Mutating a nanobody against a Cytophagales plasmid stabilization system protein

The site on this target, a plasmid stabilization system protein from Cytophagales, mixes greasy and charged side chains across a helical surface and a short loop. Covering the greasy ones is generally favorable, but pulling water away from their charged neighbors has a cost, and a binder has to manage both at once. The structures and outcomes described here are computed by a structural model, so they are plausible but have not been measured.

The target sequence is: MSYNFRYSEEAEIDIFDSYLFYERKKLGLGEDFLVELEYAKRAILISPFTYRVVFKNKVRVFIIQRFPYSLYYIINGSNVDVISVFNTNQNPTKWKERLG

The starting nanobody is: QVQLVESGGALVQPGGSLRLSCAASGFTFSNYHSSWYRQAPGKEREWVAAISRLFGFTSYEDSVKGRFTISRDDARNTVYLQMNSLKPEDTAVYYCARSEYGSSDDPTYWGQGTQVTVSS

A model of the two together, with the target as the first chain:
Amino acid sequence: MSYNFRYSEEAEIDIFDSYLFYERKKLGLGEDFLVELEYAKRAILISPFTYRVVFKNKVRVFIIQRFPYSLYYIINGSNVDVISVFNTNQNPTKWKERLG
Amino acid sequence: QVQLVESGGALVQPGGSLRLSCAASGFTFSNYHSSWYRQAPGKEREWVAAISRLFGFTSYEDSVKGRFTISRDDARNTVYLQMNSLKPEDTAVYYCARSEYGSSDDPTYWGQGTQVTVSS
Repeated sequence: MSYNFRYSEEAEIDIFDSYLFYERKKLGLGEDFLVELEYAKRAILISPFTYRVVFKNKVRVFIIQRFPYSLYYIINGSNVDVISVFNTNQNPTKWKERLG
Repeated sequence: QVQLVESGGALVQPGGSLRLSCAASGFTFSNYHSSWYRQAPGKEREWVAAISRLFGFTSYEDSVKGRFTISRDDARNTVYLQMNSLKPEDTAVYYCARSEYGSSDDPTYWGQGTQVTVSS
């Protein structure tokens, strides 16, 4: 079964803010961060149910190795919906509210 | 044999516009981003703008925001810098550069540069 991989509007904002944060630290580091997200997307699409469920019996986490970030997603039918790309040093309440 | 060739530099009056191009050849298509730098006489080379390979995110040095736009055409393997509302302070040699993934220090590849002169 093939899945559609989608970022929510909030997750896209998370990604852009993180890209800018790293680019300010070092030119090119933001691109390295985006490449790590591409690796995460590929890994999730190969086996969407492999990664741990961590919230409300439906939110799964993919931990990015190189950066202190995690990708939080849910599976809705044939869709993999990323709800947050979250810096693990920040308060998780921020992304948990996105579930409504 | 990676090559970056800039073009489009010219003499222009203040308030004018120019479009710079950076044609690339010999690249592998994995994991690079593109950027523009400039170097004015007697100054260090400074970053101007960048565009990410993924998502197409753009970023700009503060003095050019709202006036310059970086873009790319993947089919032509070319990166552009549209420069509007040019000021004498924008006078410099403009270089395009590309970096590979895992090289977050300095860009790996540089062009030869193209001269932009903004003068009355």

Residues are numbered sequentially along each chain, not by an antibody scheme. Every mutation is in the nanobody, and each candidate is made from and compared with the best design so far, called the reference. At first that is the starting nanobody, which the model cannot place reliably on the target.

The first candidate, F57G in CDR2, is expected to be a weaker binder. Glycine removes an aromatic ring and loosens the backbone, either of which could hurt. Neither version docks convincingly, though, so no particular contact can be blamed.

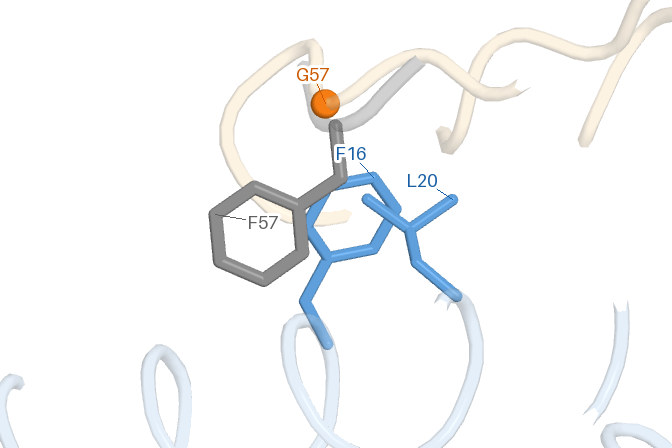
F57G near target F16 and L20, with the old binder laid onto the new pose, the old side chain gray, the new one orange and target residues blue. Each close-up shows one of several predicted models, with close polar atoms joined by dashes; some don't hold up in repeat predictions, and the text doesn't count them.

F55V+D105F also gives a weaker predicted binder. It shrinks a hydrophobic side chain in CDR2 and replaces an acid in CDR3 with an aromatic ring. The placement remains uncertain, and the two effects cannot be separated.

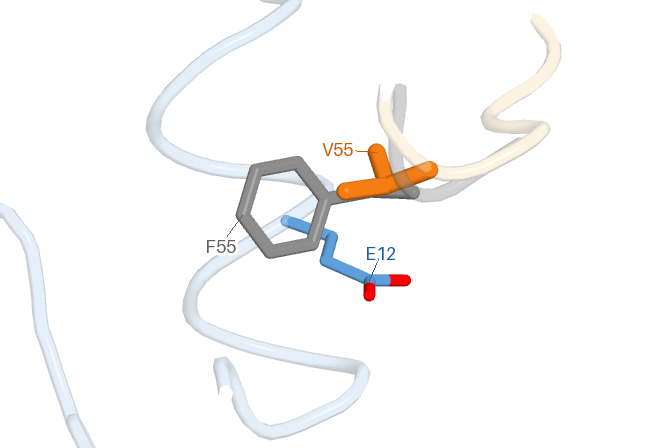
F55V near target E12, with the old binder overlaid on the new pose.

With A50F+Y101F, the expectation is again a weaker binder. CDR2 gains bulk at position 50, while CDR3 loses a hydroxyl but keeps its ring at 101. There is no trustworthy interface from which to read a cause.

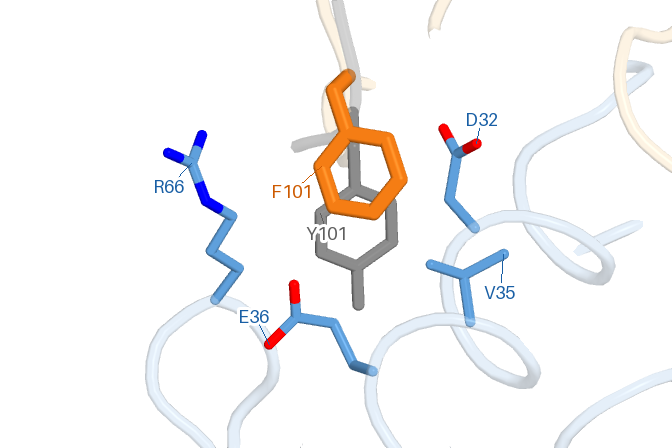
Y101F with target D32, V35, E36 and R66, the old binder superposed on the new pose.

S52G, in CDR2, is expected to bind more weakly as well. Losing the small polar side chain might leave the loop less organized, but without a settled pose that is a guess. The starting nanobody remains the reference.

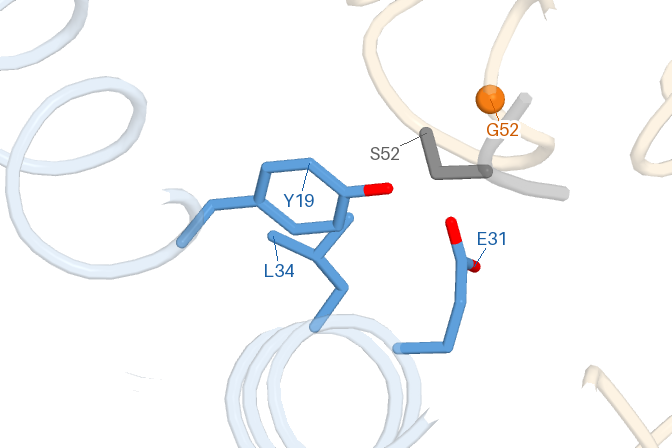
S52G beside target Y19, E31 and L34.

Y101G+S103A, both in CDR3, is expected to be a stronger binder, and the model now gives an interface that can be read. Nanobody A103 rests against target G28 and E31 and makes a backbone hydrogen bond to target D32. Nanobody G101 has no lasting contact with the target. Removing the tyrosine may let the loop bring the alanine into place, but neither mutation is tested alone, so the credit belongs to the pair. Both are carried forward.

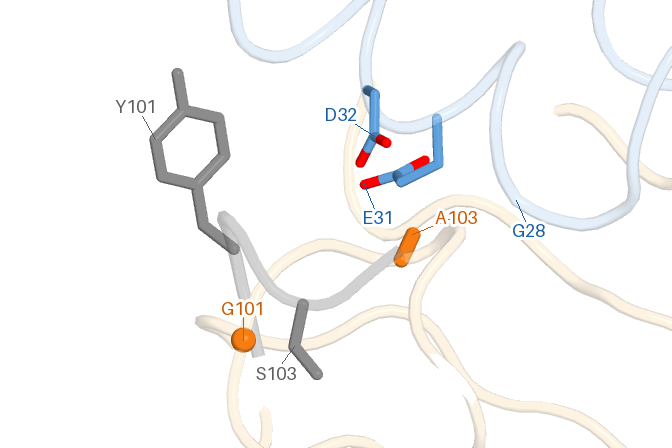
Y101G+S103A with target G28, E31 and D32, the old binder overlaid on the new pose.

H33R, in CDR1, makes what is predicted to be a far stronger binder. The histidine simply lies against target E31. Arginine keeps that packing, forms salt bridges with target E23 and E31, and hydrogen bonds to target Y19. Its length and its dependable positive charge probably let it span acids that the shorter, mostly neutral histidine cannot. CDR3 gives up some packing in exchange, that of A103 against target E31 and of S104 against target K26 and G28. The new polar network appears to outweigh those losses easily, and H33R joins the reference.

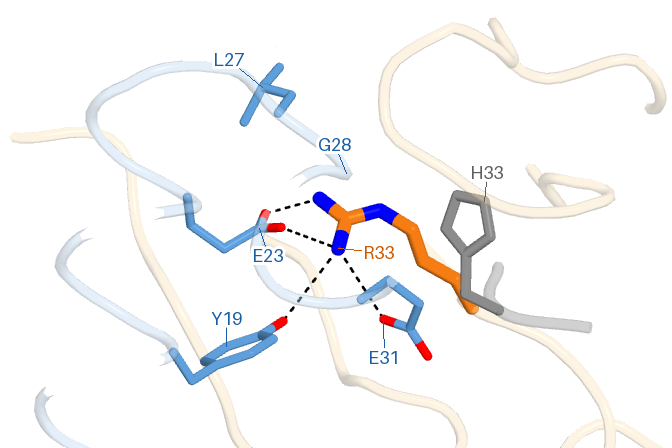
H33R among target Y19, E23, L27, G28 and E31.

F55M+S104D leaves predicted binding about where it was. In CDR2, F55 lies against target Y7, I15 and L34, whereas methionine keeps only I15. In CDR3, S104 just grazes target K26, and aspartate turns that into a salt bridge. Nanobody L54 also gains a backbone hydrogen bond to target E31. Gains and losses might cancel, or each might be small. Neither mutation is kept.

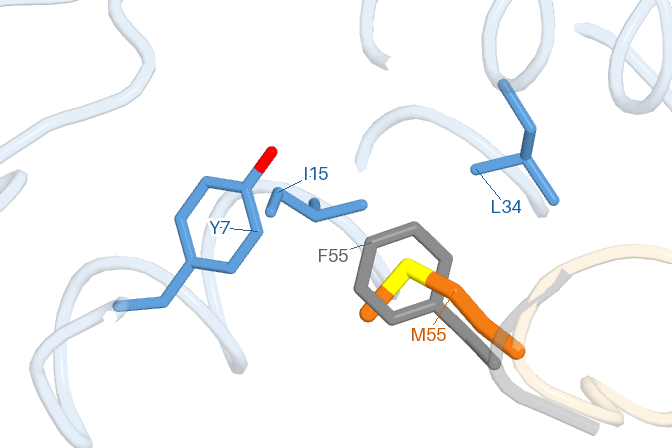
F55M beside target Y7, I15 and L34.

R33G+A103S is expected to be a far weaker binder. Glycine in CDR1 has a backbone hydrogen bond to target E31, but the salt bridges and the bond to target Y19 are gone. In the reference, nanobody A103 nestles against target K26, G28 and L29, with a main-chain to main-chain hydrogen bond to G28 and a backbone hydrogen bond to D32. Serine here only brushes target K26 and D32. CDR2 changes too, as R53 gains packing against target E31, L34 and V35 while F57 loses target L34. Removal of the arginine is the natural suspect, although this pair alone cannot establish that. The reference stands.

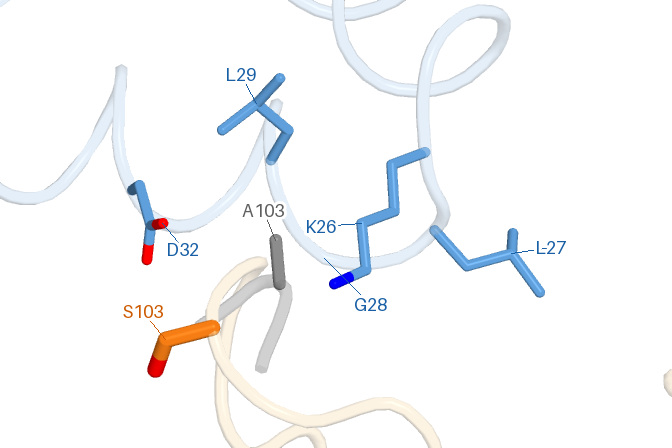
A103S with target K26, L27, G28, L29 and D32.

F57L is predicted to bind about as well as the reference. The CDR2 phenylalanine covers target I15, F16, Y19 and L34. Leucine keeps all but I15, and nanobody F55 picks up target L37. This suggests that a sizable hydrophobic side chain serves here without being aromatic. The reference keeps F57.

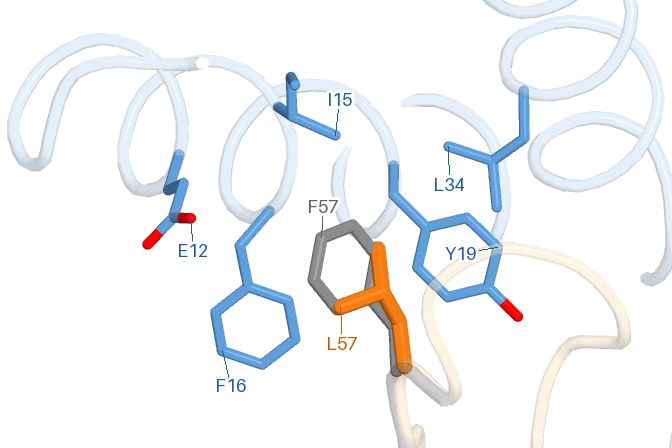
F57L with target E12, I15, F16, Y19 and L34.

For L54I+S104D, expected binding is essentially unchanged. Isoleucine in CDR2 meets target L34, V35 and E38 just as leucine does, and nanobody D104 again pairs with target K26. That salt bridge has now appeared in two settings without a net benefit, perhaps because it barely repays the cost of taking water from both charges. The pair is not carried forward.

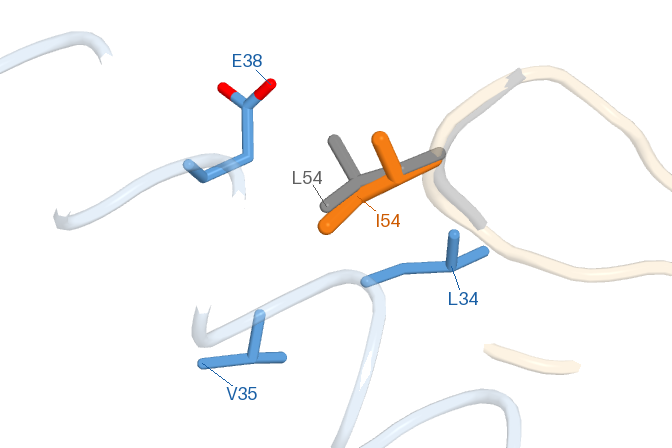
L54I against target L34, V35 and E38.

L54I+T58A, both in CDR2, likewise comes out level in predicted binding and is not kept. The isoleucine preserves the packing at position 54, and residue 58 only skims target F16 and L20 whether it is threonine or alanine. The threonine hydroxyl seems to contribute little.

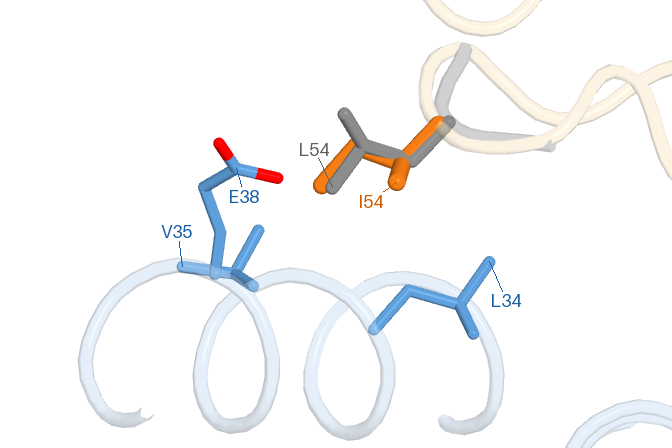
L54I and the target residues L34, V35 and E38.

L54I alone is expected to be neither stronger nor weaker. Both isomers reach target L34, V35 and E38, so this patch appears indifferent to where the side chain branches. It is therefore unlikely that L54I masks a large effect of S104D or T58A in the preceding pairs. Leucine stays.

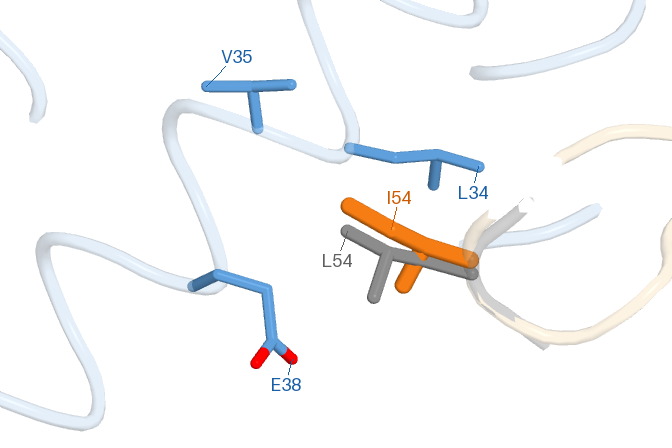
L54I next to target L34, V35 and E38.

T108A, in CDR3, makes no appreciable difference to predicted binding. Neither threonine nor alanine holds a contact with the target, which fits the result, and the reference is unchanged.

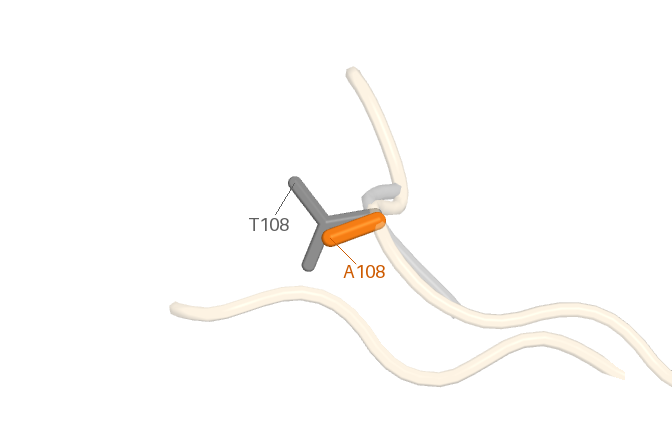
T108A, with no target residue near enough to draw.

N31D, in CDR1, is expected to be a comparable binder. Extra negative charge could be a liability near an acidic surface, but neither residue engages the target consistently, so the charge is probably too remote to matter. N31 is retained.

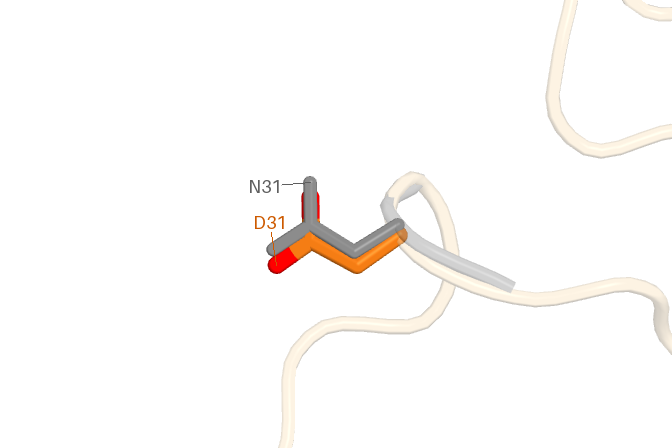
N31D, with no target residue within drawing range.

Predicted binding also holds steady with F55M+T58A. The methionine again keeps target I15 while losing Y7 and L34, and nanobody L54 again gains a backbone hydrogen bond to target E31. Residue 58 of the nanobody stays at the fringe of target F16 and L20. Methionine is thus tolerated without the D104 salt bridge, possibly helped by the new backbone bond. Neither mutation is adopted.

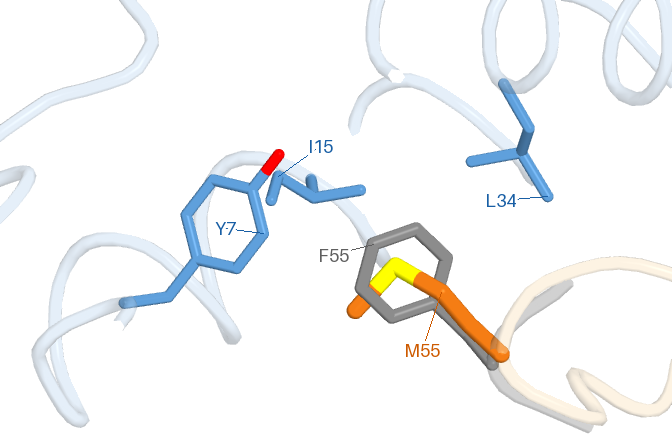
F55M with target Y7, I15 and L34.

A103S on its own is expected to bind about as strongly as the reference, which keeps its alanine. Serine gives up packing against target K26 and G28 and the main-chain bond to G28. It retains target L29 and the backbone bond to D32, and adds a backbone hydrogen bond to K26 and a side-chain one to D32. Polar contacts seem to make up for the lost packing. This points to R33G as the main cause of the large drop with R33G+A103S, and it suggests that Y101G mattered in the earlier CDR3 gain, though that happened before R33 was present.

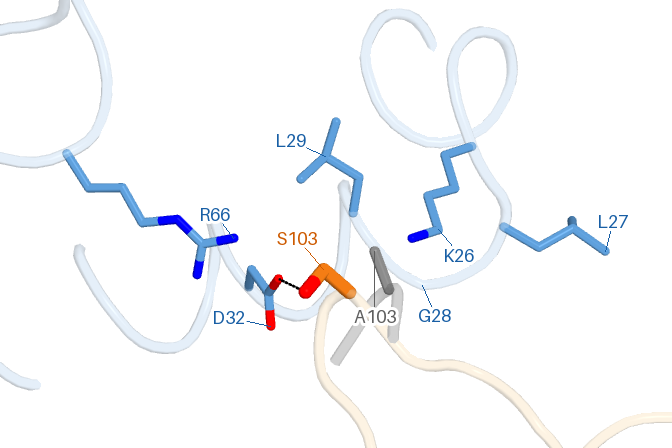
A103S among target K26, L27, G28, L29, D32 and R66.

The best design overall is H33R+Y101G+S103A. It is expected to be a far stronger binder than the starting nanobody, and its interface is modelled with confidence.

Its sequence is: QVQLVESGGALVQPGGSLRLSCAASGFTFSNYRSSWYRQAPGKEREWVAAISRLFGFTSYEDSVKGRFTISRDDARNTVYLQMNSLKPEDTAVYYCARSEGGASDDPTYWGQGTQVTVSS

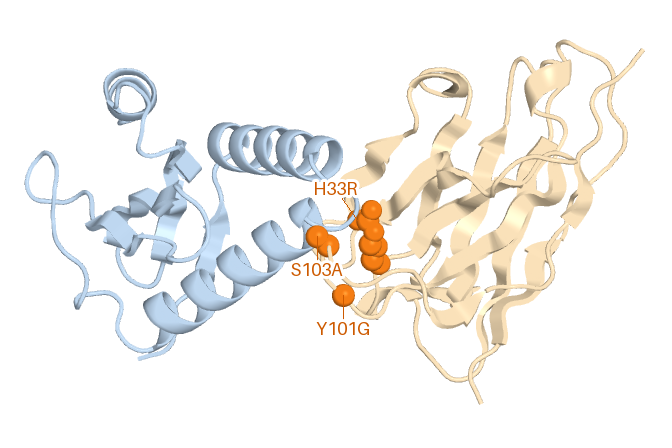
The whole final complex, with the target pale blue, the nanobody pale orange and the side chains changed by H33R+Y101G+S103A as orange spheres.

What the predictions favor most clearly is a long, positively charged side chain at nanobody position 33, where arginine links target E23, E31 and Y19. They also favor hydrophobic CDR2 side chains at 54, 55 and 57, covering target Y7, I15, F16, Y19, L34 and V35. Exact shape seems less important there, since isoleucine, methionine and leucine, respectively, are tolerated. Nanobody S52 against target Y19, the R53 backbone bond to target E31 and framework W47 against target L27 fill out the interface. In CDR3, a small residue at 103, alanine or serine, suits the target's loop from K26 to L29 and nearby D32, with glycine alongside at nanobody position 101.

The main thing to avoid is losing R33. Glycine at 52 or 57, F55V+D105F and A50F+Y101F are also disfavored, though only on the evidence of uncertain poses. An added salt bridge to target K26 brings no predicted gain, nor do the mutations tried at nanobody positions 31, 58 and 108.